Interviewer: The target is a DUF4440 domain-containing protein from Bacillota, with this sequence: MNNVMEISEKIWKSLKEIDSDTLMDLVHSNAVFVHMGVTLSRDEEINIIKSREIIYKHVAFEEKTIHEFDTTVILLNKVKLTAIVSGNEVINPFVVTEIYTKINEELKLASFSYTRINY

The starting design is a 65-residue minibinder: GLSPELRRQYRLLLALFEEFRDNPEISQHRATGLELRDDPDGLTQFIFMVAKRFRPQYEAVAAAQ

Co-folded model of the target and the binder:
């Protein structure tokens, strides 16, 4: 069984490094990405990354919580994300909900949801 | 305060919500936009996401400005 923590780290690294091949391998084609209530398909998210419309500059990982089910793993990942959004540097605190499901004996990301923390 | 460009983008976002006030898929995001009005980093990220998701509608409102 793959370690969900290692898969998550690879996904975050791939978002930063614009490694679309690794993202397509680890993220189910039907996965959804939600940004502050706005839903995008996997392919829309990958396109934003490849086009550099959002550049992941730095991710500070602050807290991780794992909830395991038979075929599903939920990782709650509290981060502070420094990104360049349309050329503007922003820092946003999020709890990111990462949902992984078992497909053919492998965990694949099914959902990746950024919930903004309002301090 | 918001930069002049961010203020322009915010005004366009509000125009989107007004034009499509009867479309729940769009209008549901209005409250988040209001909540973020004094938060430049959150607002920048949010405006990008809304504009990307609803690109045809956003472009139509932008062209009418």
């Amino acid at each position: 069984m793959n370690n969900v923590m290692e898969i998550s780290e690879k996904i975050w690294k791939s978002l930063k490094e614009i490694d679309s091949d690794t993202l397509m391998d680890l993220v189910h084609s039907n996965a959804v990405f939600v940004h502050m209530g706005v839903t995008l398909s996997r392919d829309e998210e990958i396109n934003i990354i490849k086009s550099r419309e959002i550049i992941y500059k730095h991710v500070a990982f602050e807290e991780k919580t794992i909830h395991e089910f038979d075929t599903t793993v939920i990782l709650l990942n509290k981060v502070k994300l420094t990104a360049i959004v349309s050329g503007n540097e922003v820092i946003n605190p999020f709890v990111v909900t990462e949902i992984y499901t078992k497909i053919n004996e492998e965990l694949k990301l099914a959902s990746f949801s950024y919930t903004r923390i309002n301090y | 305060g918001l930069s002049p460009e961010l203020r322009r983008q915010y005004r366009l976002l509000l125009a989107l919500f007004e034009e499509f006030r009867d479309n729940p898929e769009i209008s549901q995001h209005r409250a988040t936009g209001l909540e973020l009005r004094d938060d430049p980093d959150g607002l920048t990220q949010f405006i990008f996401m809304v504009a990307k998701r609803f690109r045809p509608q956003y472009e139509a409102v932008a062209a009418a400005q």

How does it sit on the target?

Designer: Mainly through its third helix. Binder T44, Q45, F46, F48, M49 and R53 cover a largely hydrophobic surface that includes target M36, V38, L40, I54, V85 and V90. Binder D41 and G42 hydrogen-bond to a target strand, while binder D39 and K52 form salt bridges with target R116 and E53, respectively. Every structure and binding effect here comes from computation, not experiment. Each mutant is compared with the baseline, the best design so far, and all mutations are in the binder.

Interviewer: D41 hydrogen-bonds to target I91 and N92, F46 touches target M36, and M49 meets target H35, V38 and L40. If the baseline acquires D41->L/F46->I/M49->V, which way does predicted binding move?

Designer: Sharply downward. The mutant has no reliable predicted placement on the target, so its contacts cannot tell us which mutation is responsible.

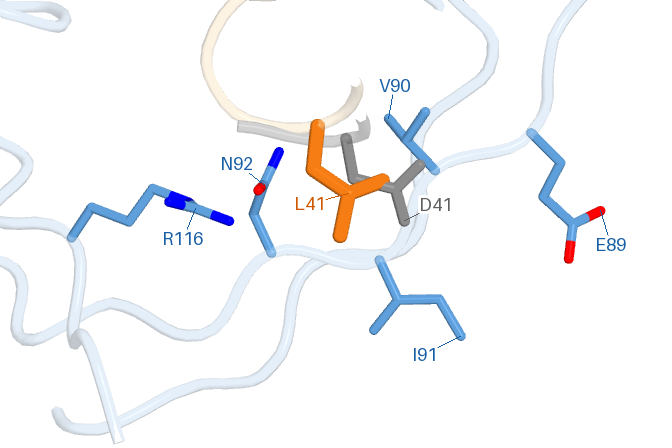
D41->L near target V90, I91 and N92, with the old side chain gray, the new one orange and target residues blue. These views use one predicted model apiece and draw its polar contacts as dashes; the text follows the consensus of the predictions, so the two can differ.

Interviewer: D39 pairs with target R116, T44 touches target V85 and V90, and F46 meets target M36. What is the consequence of D39->K/T44->N/F46->L?

Designer: Reduced binding is predicted. K39 loses the salt bridge, N44 retains only target V90, and L46 still meets target M36. A positive lysine beside an arginine is plausibly unfavorable, though its effect is not isolated.

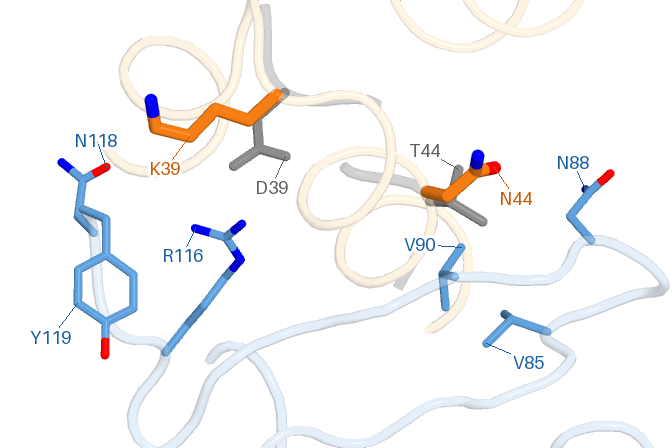
T44->N and D39->K with target V85, V90 and R116.

Interviewer: The backbone of G42 hydrogen-bonds to target N92. True or false: G42->Q boosts predicted affinity.

Designer: False; computed affinity falls steeply. Q42 keeps that bond and adds contacts with target M36 and R116. Glycine has no side chain, so a likely reading is that glutamine crowds a spot where the helix needs to approach closely.

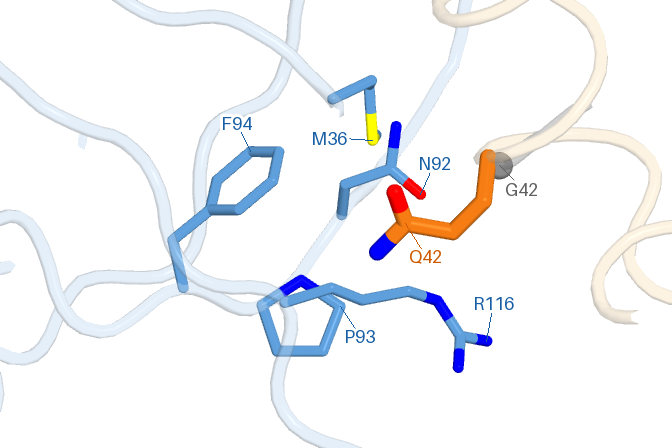
G42->Q with target M36, N92 and R116.

Interviewer: H29 rests on target V38, D39 pairs with target R116, and D41 bonds to target I91 and N92. What do you expect from H29->N/D39->Y/D41->F?

Designer: I expect much weaker binding. No dependable bound arrangement emerges. Replacing two acidic anchors with bulky rings may be costly, but that is an inference.

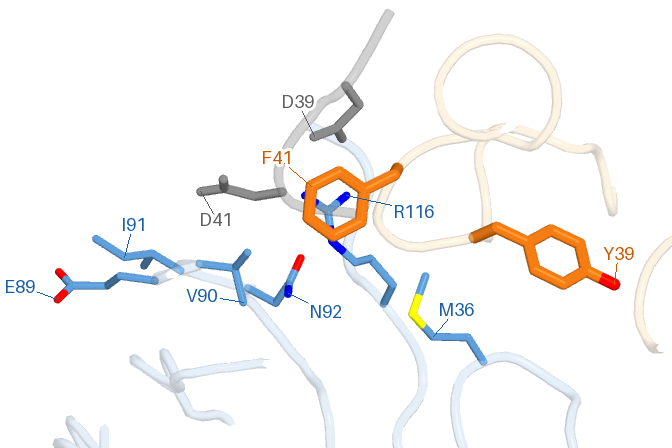
D41->F and D39->Y, laid onto the baseline's pose, with target I91, N92 and R116.

Interviewer: E35 hydrogen-bonds to target N118, G42 to target N92, and Q45 touches target M36. Would E35->S/G42->Q/Q45->W tighten or loosen the modelled grip?

Designer: Loosen it greatly, by prediction. S35 has no lasting contact, and Q42 meets target M36, R116 and N118 but loses the backbone bond. W45 hydrogen-bonds to target H35 and reaches target I54, L81 and A83, among others. Since G42->Q alone does so poorly, it could account for the loss.

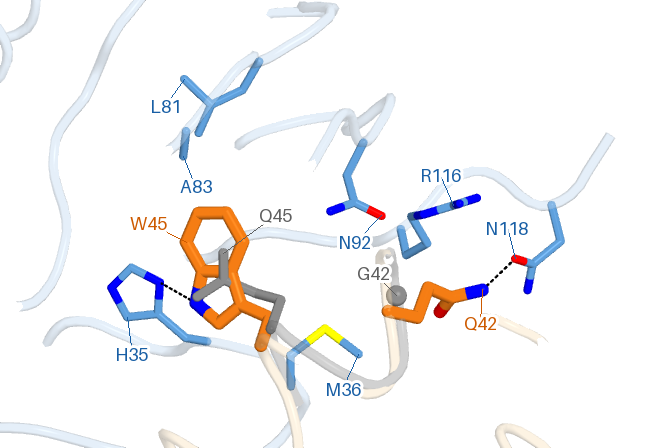
Q45->W and G42->Q with target H35, M36, L81, N92 and R116.

Interviewer: Take E35 alone, with its bond to target N118. Is E35->H expected to make the binder stick better?

Designer: No, predicted binding stays roughly where it is. H35 only grazes target N118, while binder Q45, M49 and K52 pick up contacts. The original bond seems to contribute little.

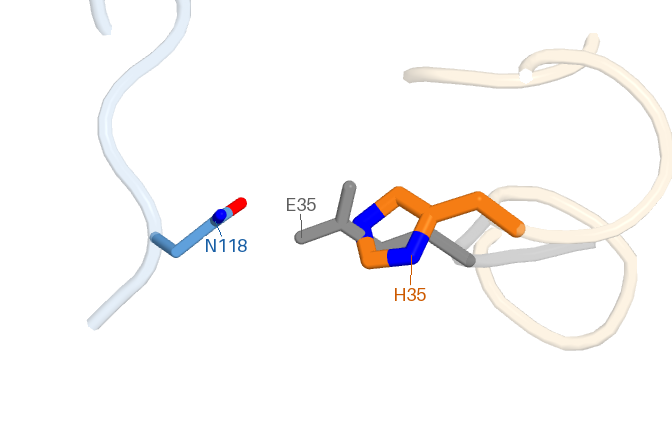
E35->H with target N118.

Interviewer: And if that same partner of target N118 changes by E35->Q, which way does predicted binding move?

Designer: Probably nowhere. Q35 makes no persistent contact, which again suggests that the bond is dispensable, perhaps because water can satisfy these polar groups equally well.

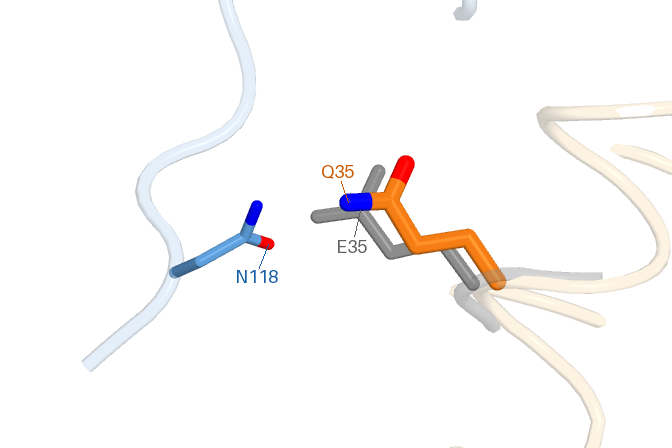
E35->Q with target N118.

Interviewer: D41 lies against target V90 and bonds to target N92 and the backbone of target I91. How would you sum up D41->L alone?

Designer: Greatly reduced binding, as computed. L41 keeps the contact with target V90 and its own backbone bond to target N92, but a hydrocarbon side chain cannot hydrogen-bond to target I91. Binder G42 also loses its bond. The aspartate probably pins the start of the helix to this strand.

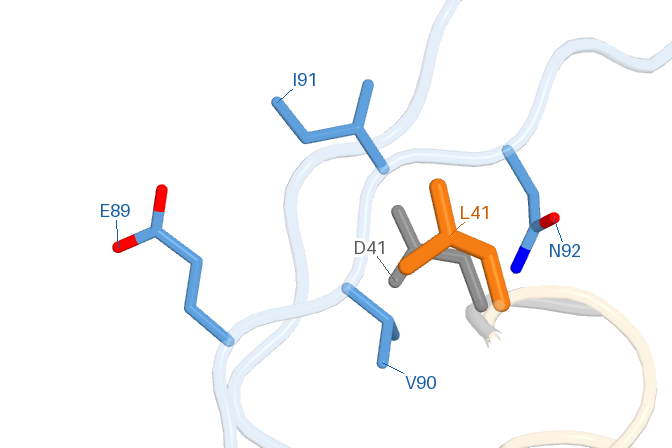
D41->L with target E89, V90, I91 and N92.

Interviewer: D39 forms the salt bridge with target R116. True or false: D39->E raises predicted affinity.

Designer: True, computed affinity rises substantially, and this mutant replaces the starting design as the baseline. E39 keeps the bridge. Binder L36 now touches target R116, and Q45 gains a hydrogen bond to target N92 and contact with target F94, although M49 leaves target L40. Glutamate's extra methylene may give the neighboring residues room to settle.

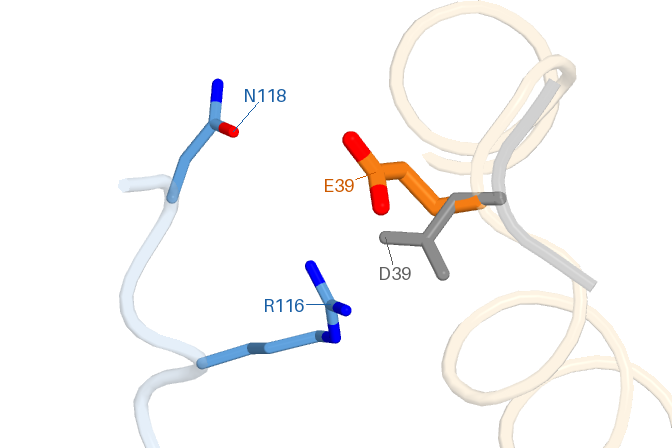
D39->E with target R116 and N118.

Interviewer: Q9 has no stable target contact, D41 bonds to target I91 and N92, and R53 meets target V38, T39 and L40. What should Q9->A/D41->N/R53->K do?

Designer: It is predicted to weaken binding. A9 stays uninvolved, N41 preserves the hydrogen bonds, and K53 even adds a salt bridge with target E44. However, the contacts that L36 and Q45 gain with D39->E disappear, which may outweigh that addition.

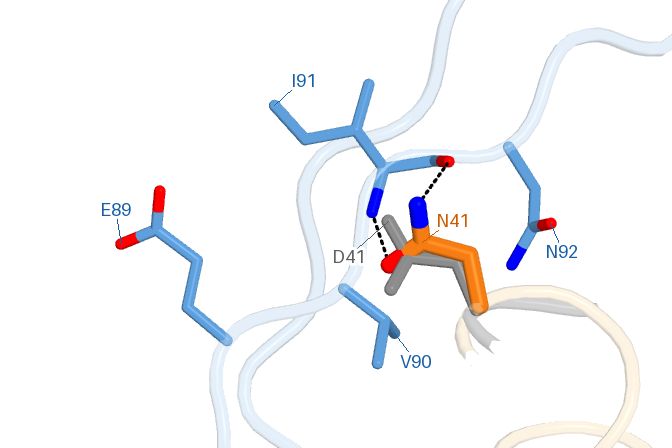
D41->N with target V90, I91 and N92.

Interviewer: D41 holds that same strand, K52 touches target I48 and pairs with target E53, and P56 has no regular partner. Does D41->N/K52->A/P56->E tighten or loosen the modelled hold?

Designer: The modelled hold loosens greatly. N41 keeps its bonds, E56 finds no partner, and the same L36 and Q45 contacts vanish. A52 still touches target I48 but cannot form the salt bridge, which might explain the larger drop.

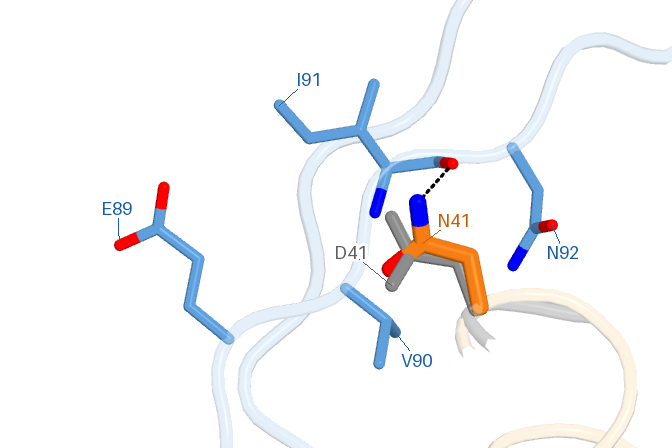
D41->N with target E89, V90, I91 and N92.

Interviewer: E19, in the first helix, has no sustained contact with the target. Do you expect E19->A to improve binding?

Designer: No, predicted binding is about the same. A19 does not engage the target either, so the interface presumably has little to gain or lose. The baseline keeps E19.

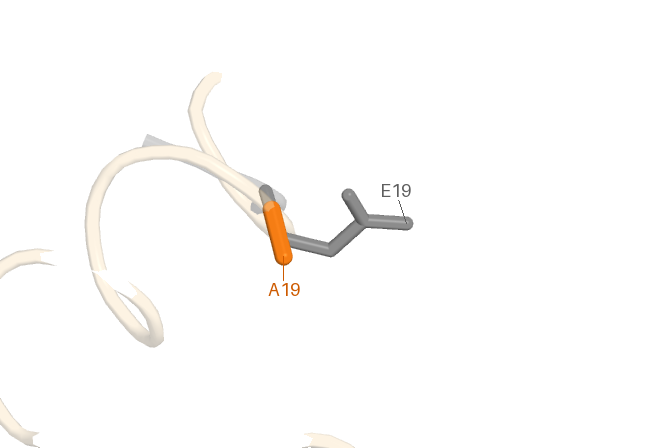
E19->A, with no target residue close enough to be drawn.

Interviewer: T32, in the second helix, just brushes target M36. Where does T32->M send predicted binding?

Designer: Far downward. M32 rests against target M36, but binder Q45 loses target N92 and F94, and F46 loses target V38. The longer side chain may gain its contact by disturbing the fit of the third helix.

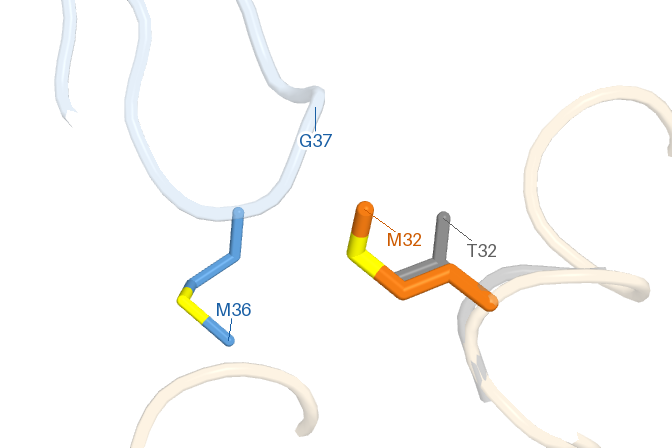
T32->M with target M36 and G37.

Interviewer: Q45 now meets target M36, I54, N92 and F94. F46 touches target M36 and V38, and M49 touches target H35 and V38. What is the consequence of Q45->W/F46->H/M49->I?

Designer: Much reduced binding is predicted, with no trustworthy pose from which to read contacts. A more polar histidine may suit that greasy patch poorly, but this mutant cannot separate the three mutations.

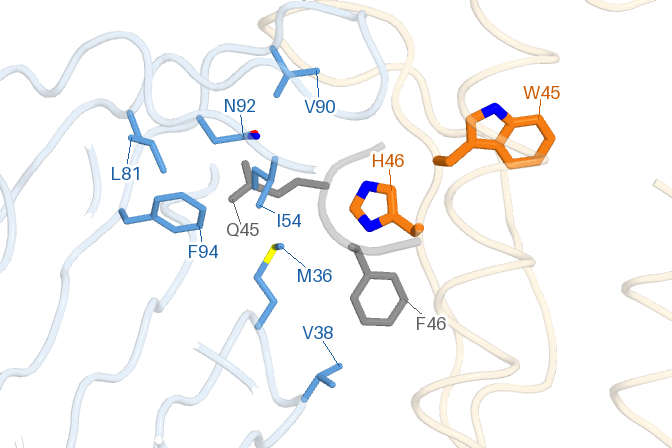
Q45->W and F46->H, laid onto the baseline's pose, with target M36, V38, I54 and F94.

Interviewer: Q45 and M49 have those same partners, and L13, in the first helix, has no lasting target contact. True or false: L13->A/Q45->W/M49->I boosts predicted affinity.

Designer: True, computed affinity goes up, and this becomes the baseline. W45 hydrogen-bonds to target H35 and nestles among target M36, I54, Y56, L81, A83, F94 and Y114. I49 covers target H35, V38 and L40, while A13 stays off the interface. Tryptophan plausibly fills a hydrophobic pocket while offering a ring NH for bonding, though no mutation can take sole credit. The previous mutant shares W45 and I49, so keeping F46, gaining A13, or both must make the difference.

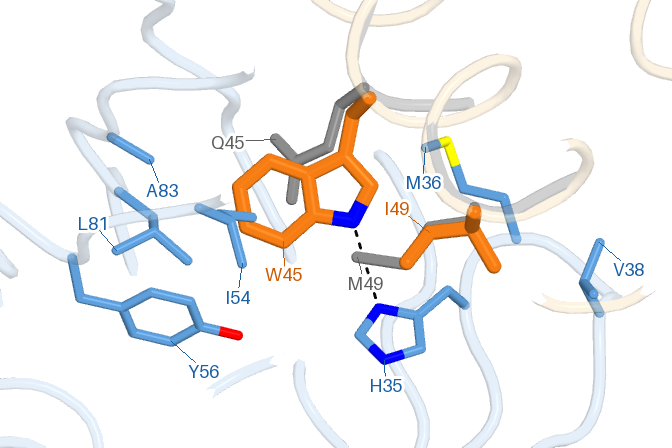
Q45->W and M49->I with target H35, M36, V38, I54, Y56 and L81.

Interviewer: H29, in the second helix, leans on target V38. What do you expect H29->Y to do, if anything?

Designer: I expect it to weaken binding. Y29 keeps target V38 and adds packing and a hydrogen bond to the backbone of target G37. The contacts do not explain this loss.

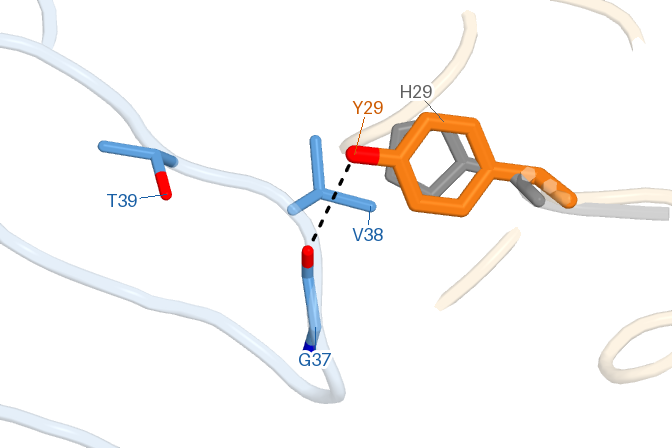
H29->Y with target G37, V38 and T39.

Interviewer: R37 has no consistent target partner, E39 pairs with target R116, and R55 only skims target E53. Would R37->Q/E39->D/R55->K tighten or loosen the predicted grip?

Designer: Neither, by prediction, so the baseline stands. D39 keeps the salt bridge, and Q37 and K55 make no stable contacts. Glutamate's earlier advantage may depend on Q45, which is now tryptophan, or the accompanying mutations may compensate.

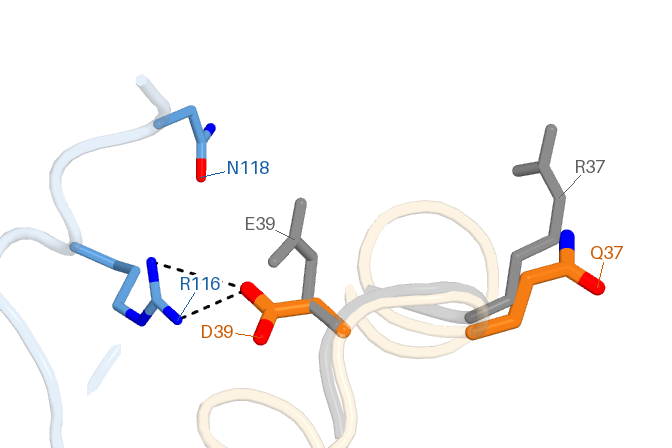
E39->D and R37->Q with target R116 and N118.

Interviewer: Which design comes out best overall?

Designer: The one carrying L13->A/D39->E/Q45->W/M49->I. It is predicted to bind far better than the start, and its interface is modelled with confidence. Its sequence is: GLSPELRRQYRLALALFEEFRDNPEISQHRATGLELRDEPDGLTWFIFIVAKRFRPQYEAVAAAQ

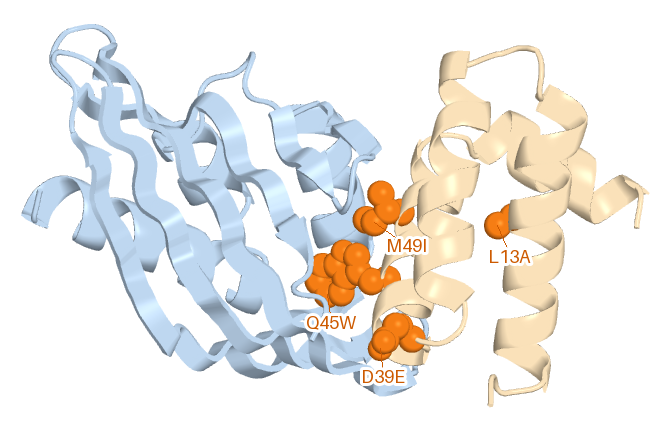
The final complex, with the target pale blue, the binder pale orange and the side chains that differ from the start as orange spheres.

Interviewer: What does this target want from a binder?

Designer: The predictions favor a hydrophobic helix face held by polar anchors. At its center, binder W45 occupies the pocket around target I54, L81 and F94. Nonpolar F46, F48 and I49 cover the surrounding surface, supported by T44 and R53. At the start of the helix, the favored residues are aspartate at binder 41 and glycine at 42, bonding to the strand at target I91 and N92. An acid at binder 39 pairs with target R116, with glutamate preferred in at least one setting, and binder K52 pairs with target E53.

Binder positions 19 and 35 tolerate the single mutations tried. The predictions argue against leucine at 41, glutamine at 42, methionine at 32 and tyrosine at 29. Less certainly, they discourage a positive charge at 39, histidine at 46 and losing the charge at 52. Extra contacts alone are a poor guide, since several mutants add them and are still predicted to bind worse.